The binder covers a patch made mostly of loops, along with part of one helix, on a flavodoxin-like domain-containing protein from Methanomassiliicoccus sp. Glycines and exposed backbone lie there among nonpolar side chains, lysines and arginines. The binder is an 83-residue minibinder. All structures and binding effects here are model predictions, so experiments might show something different.

Target sequence: MKGMVAYDSVNGNTRQVAEAIAEVLKDGGLDVEIFSVKDRAPAEVTGDVLFIGSPTRGGKMTKPTKVFVEGLNAEVWRGKEVIAFDTLGPLSKDAERRRKQLESIDVGKNAATTIRNAGEERGINFHPQLLHFAVVGMWGPLADDALDKAREVAREIMVGLRKP

Starting binder: MRELAERVARRVLEILSEKYDREEVLDAFDPDLPGGEENLEELRELFAKVLFEEQGRGDLSEEEIEEFAERSAERFLRRLRAR

At the start, the binder's first helix ends near target N11 and W139, and its second passes target R57 and G58. The following loop lies against the target between L88 and I105, and the third helix runs beside target G137 and M138.

## Round 1: L33F

L33F yields a binder predicted to grip the target less firmly than the starting design. Binder L33, in the loop after the second helix, hydrogen-bonds to target Q101 through its backbone and rests against target K109. With phenylalanine, the complex has no reliable placement. The backbone could in principle make the same bond, so the rigid ring may simply fit badly. Leucine stays.

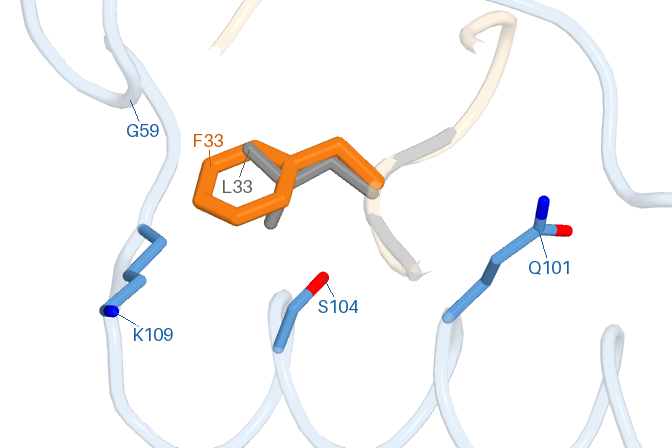
L33F near target G59, Q101, S104 and K109, with the old side chain gray, the new one orange and target residues blue, as in all the close-ups. Dashes in these pictures mark polar contacts in a single prediction; the text follows the consensus of the predictions, so the two can differ.

## Round 2: D27Y

Following D27Y, predicted binding is enhanced, and this becomes the working design. Position 27, in the binder's second helix, contacts target G58 as either residue. Glycine leaves the backbone exposed, and a flat ring plausibly covers that surface better than a small charged group. The gain comes even though binder K19 loses contact with target V10 and W139, and binder D21 loses its salt bridge to target K63.

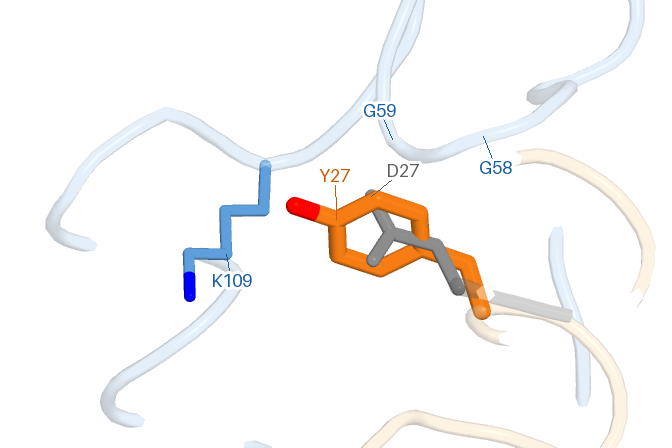
D27Y with target G58, G59 and K109.

## Round 3: L33R

Judged against the working design, L33R confers greatly diminished predicted binding and is dropped. Binder L33 has been making its backbone hydrogen bond to target Q101, but with arginine the binder finds no dependable position. A positive charge near target K109 could be unwelcome. Since neutral phenylalanine also loses, the broader inference is that this spot suits leucine's size and shape.

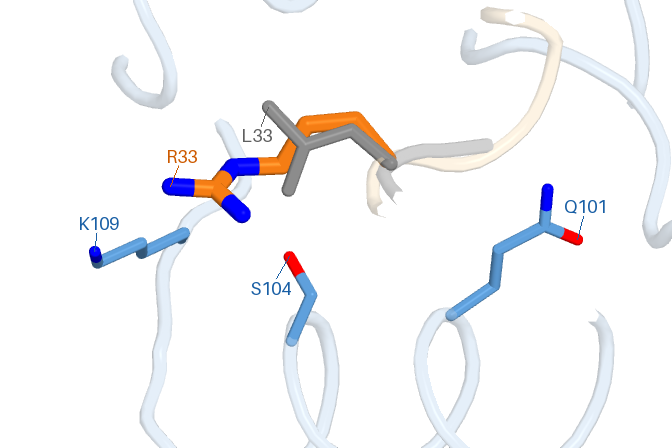
L33R with target Q101, S104 and K109.

## Round 4: E23N

E23N gives a binder expected to hold the target far less firmly than the working design, so it is set aside. Binder E23, in the second helix, only grazes target G58, yet the variant cannot be placed with confidence. The contacts don't explain this. Asparagine is a poorer helix former, and the lost negative charge may matter near target K60, but both ideas are conjecture.

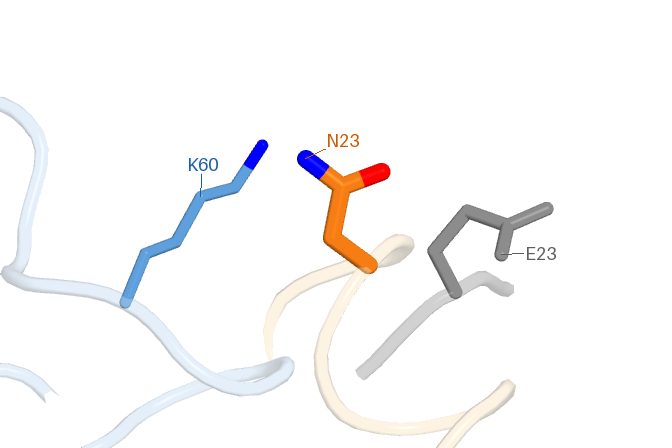
E23N laid onto the earlier design's pose, with target K60.

## Round 5: F29V

With F29V, modelled binding improves, and the mutation is carried forward. Binder F29, in the second helix, leans on target M138, whereas the smaller valine makes no lasting contact with the target. Meanwhile, binder L33 regains its contact with target K109. Removing the ring may let the neighbouring loop settle better, though that is only an inference.

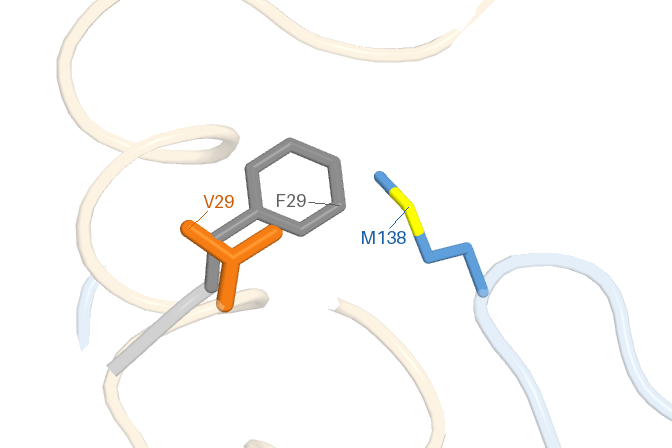
F29V with target M138.

## Round 6: N39M

Relative to the working design, N39M sharply weakens predicted binding and is not kept. Binder N39, in the third helix, touches target G137 and M138 and hydrogen-bonds to the M138 backbone. Methionine retains only the contact with M138, having no amide to make that bond.

Binder E42 picks up a contact with target M138, but binder Y20 loses one. Target R57 also loses its backbone hydrogen bond with binder K19 and its salt bridge with binder E24. The short polar side chain seems to help align a wider stretch of the interface.

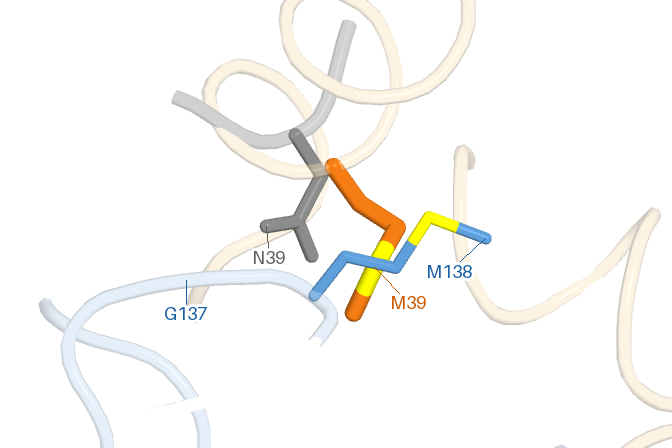
N39M with target G137 and M138.

## Round 7: G35R

G35R yields a binder predicted to grip far less firmly than the working design, and glycine stays. Binder G35, in the loop before the third helix, makes a backbone-to-backbone hydrogen bond with target P90. With arginine, no trustworthy arrangement emerges. Such a close approach probably leaves little room for a side chain, and the loop may also need backbone angles that glycine adopts most easily.

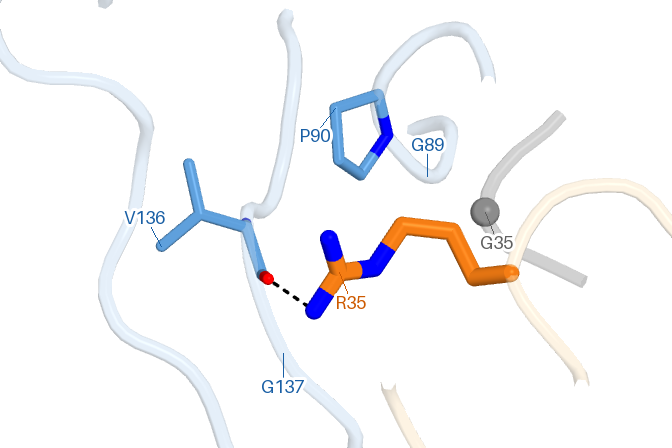
G35R with target G89, P90, V136 and G137.

## Round 8: D32N

Following D32N, computed binding is essentially unaltered, so the working design stands. Binder D32, in the same loop, forms a salt bridge with target R97 and lies against target K100. Asparagine keeps the shape without the charge, and only brushes target R97, K100, Q101 and S104. The salt bridge apparently adds little, as is common for ion pairs that compete with water.

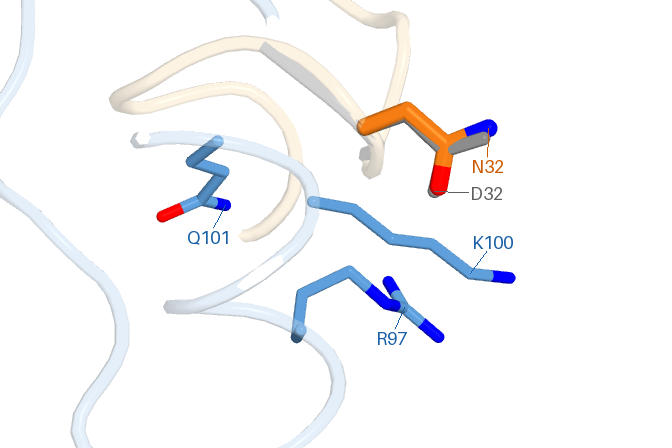
D32N with target R97, K100 and Q101.

## Round 9: N39E

Judged against the working design, N39E confers much weaker predicted binding and is discarded. Binder N39's contacts with target G137 and M138, including the hydrogen bond to the M138 backbone, give way to an uncertain binding geometry. Glutamate and methionine are both longer than asparagine, and both lack its hydrogen-bond donor. Together they suggest that this site wants a short, neutral, polar group.

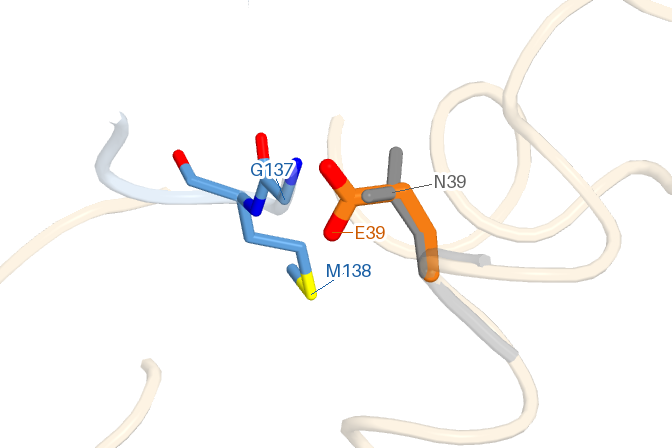
N39E laid onto the earlier design's pose, with target G137 and M138.

## Round 10: E42S

E42S produces a binder expected to grip more firmly than the working design, which it replaces. Binder E42, in the third helix, contacts target G137 and W139 and hydrogen-bonds to the backbone of target M138. Serine keeps these interactions and also nestles against M138. A small hydroxyl plausibly suits this loop better than a long charged side chain that is costly to strip of water.

Elsewhere, binder K19 gains a hydrogen bond to target N11, binder Y20 reaches target W139, and binder E38 meets target P90. The salt bridge from binder D32 to target R97 disappears, consistent with its apparently minor role.

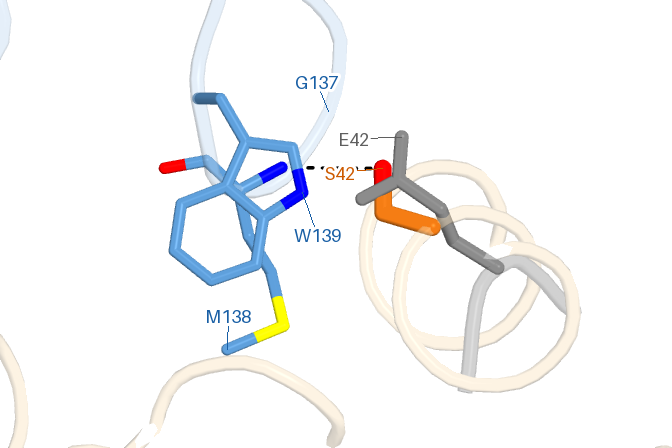
E42S with target G137, M138 and W139.

## Round 11: G35W

After G35W, predicted binding is greatly reduced, and the mutation is dropped. Binder G35 has held its backbone hydrogen bond to target P90, but the tryptophan variant settles into no convincing complex. Tryptophan and arginine differ widely in chemistry and fare alike, which points to bulk or the loss of glycine's flexibility. Smaller replacements remain untested.

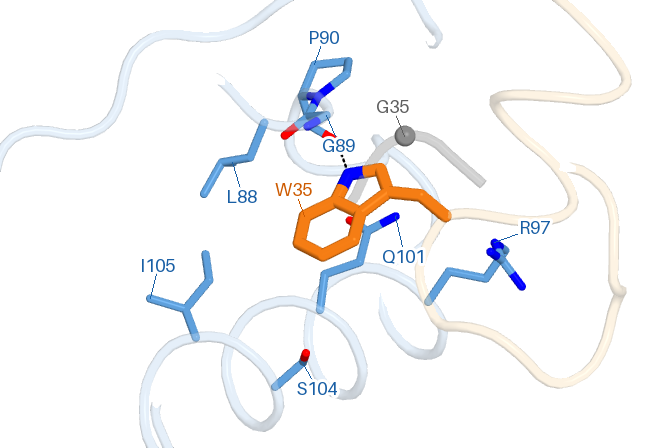
G35W with target L88, G89, P90, R97, Q101, S104 and I105.

## Round 12: L16F

Against the working design, L16F brings a large drop in modelled binding, so leucine is retained. Binder L16, in the first helix, sits against target W139. Phenylalanine might seem a natural partner for tryptophan, but it leaves the binder's position unresolved. The wider ring may crowd W139 or disturb the packing of the binder's own helices.

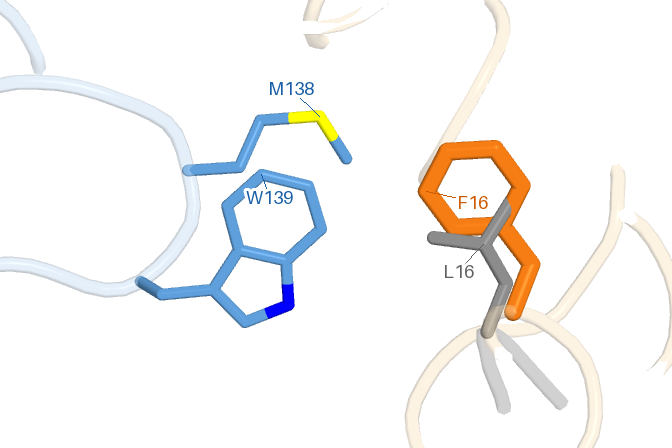
L16F with target M138 and W139.

## Round 13: P31Y

P31Y yields a binder predicted to hold on far less firmly than the working design, and it is not kept. Binder P31, early in the loop, lies against target R97 while its backbone hydrogen-bonds to target Q101. With tyrosine, the prediction offers no firm placement. Proline restricts the backbone and probably presets the loop for that bond, which a larger, freer residue would do less well.

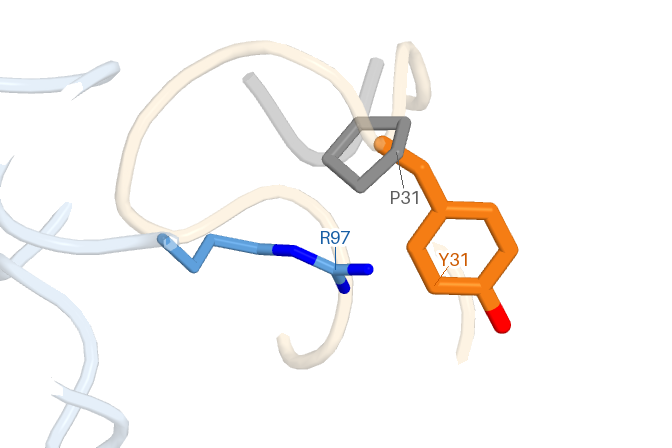
P31Y laid onto the earlier design's pose, with target R97.

## Round 14: E37M

Following E37M, predicted binding is about unchanged, and the working design stays. Binder E37, at the start of the third helix, hydrogen-bonds to target S92 and forms a salt bridge with target R97. Methionine can do neither and makes no persistent target contact. Those polar interactions seem to contribute little net benefit.

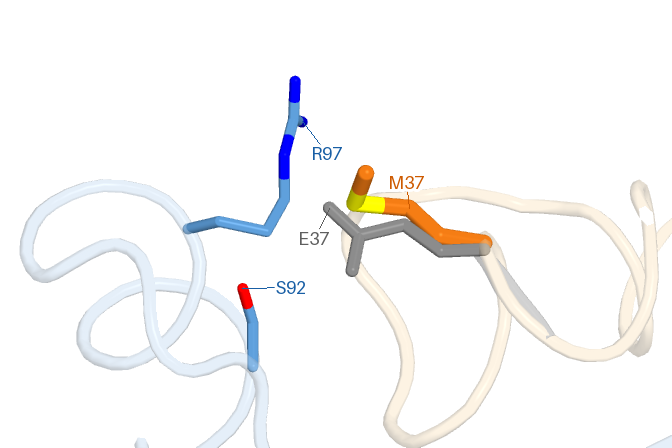
E37M with target S92 and R97.

## Round 15: E37Q

Judged against the working design, E37Q confers no real change in predicted binding and is not adopted. Glutamine also gives up binder E37's bonds to target S92 and R97, and forms no stable contact of its own. Binder D32 recovers its salt bridge to R97, which might compensate. However, methionine fares just as well without that recovery, so a tolerant position is the simpler reading.

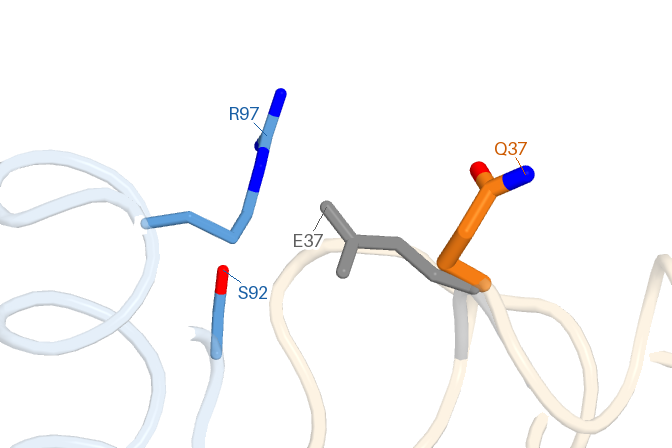
E37Q with target S92 and R97.

## What this target wants

The best design overall carries D27Y+F29V+E42S. It is predicted to bind far better than the starting design, with a confidently modelled interface.

Final binder: MRELAERVARRVLEILSEKYDREEVLYAVDPDLPGGEENLESLRELFAKVLFEEQGRGDLSEEEIEEFAERSAERFLRRLRAR

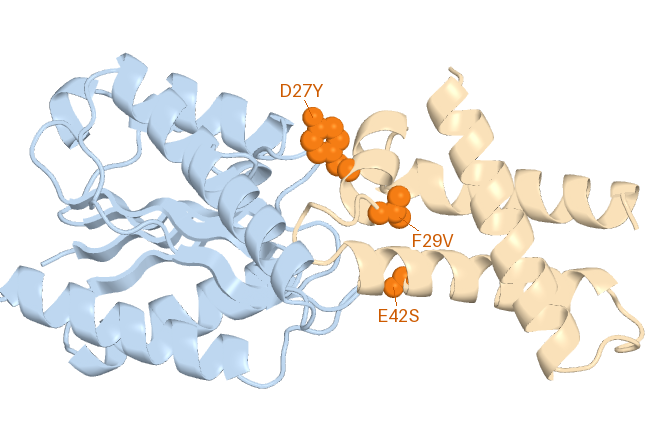
The whole final complex, with the target pale blue, the binder pale orange and the side chains that differ from the start as orange spheres.

The predictions favor preserving the binder's central loop, with proline at 31 and leucine at 33, both bonded through their backbones to target Q101, and glycine at 35 against target P90. Binder P34 sits among target L88, G89, L91, Q101 and I105. It looks important, although no mutation tests it.

Along target G137 to W139, they favor short, neutral, polar side chains that bond to the M138 backbone: asparagine at binder position 39 and serine at 42. Nearby, leucine is preferred to phenylalanine at binder position 16, and valine to phenylalanine at 29. An aromatic ring does help at binder position 27, where tyrosine covers target G58 and G59.

The salt bridges from binder positions 32 and 37 to target R97 each appear dispensable, whereas binder E23 is worth keeping despite its slight contact. Above all, the predictions argue against bulkier residues at binder positions 31, 33 and 35, and against longer side chains that give up the hydrogen bond at 39.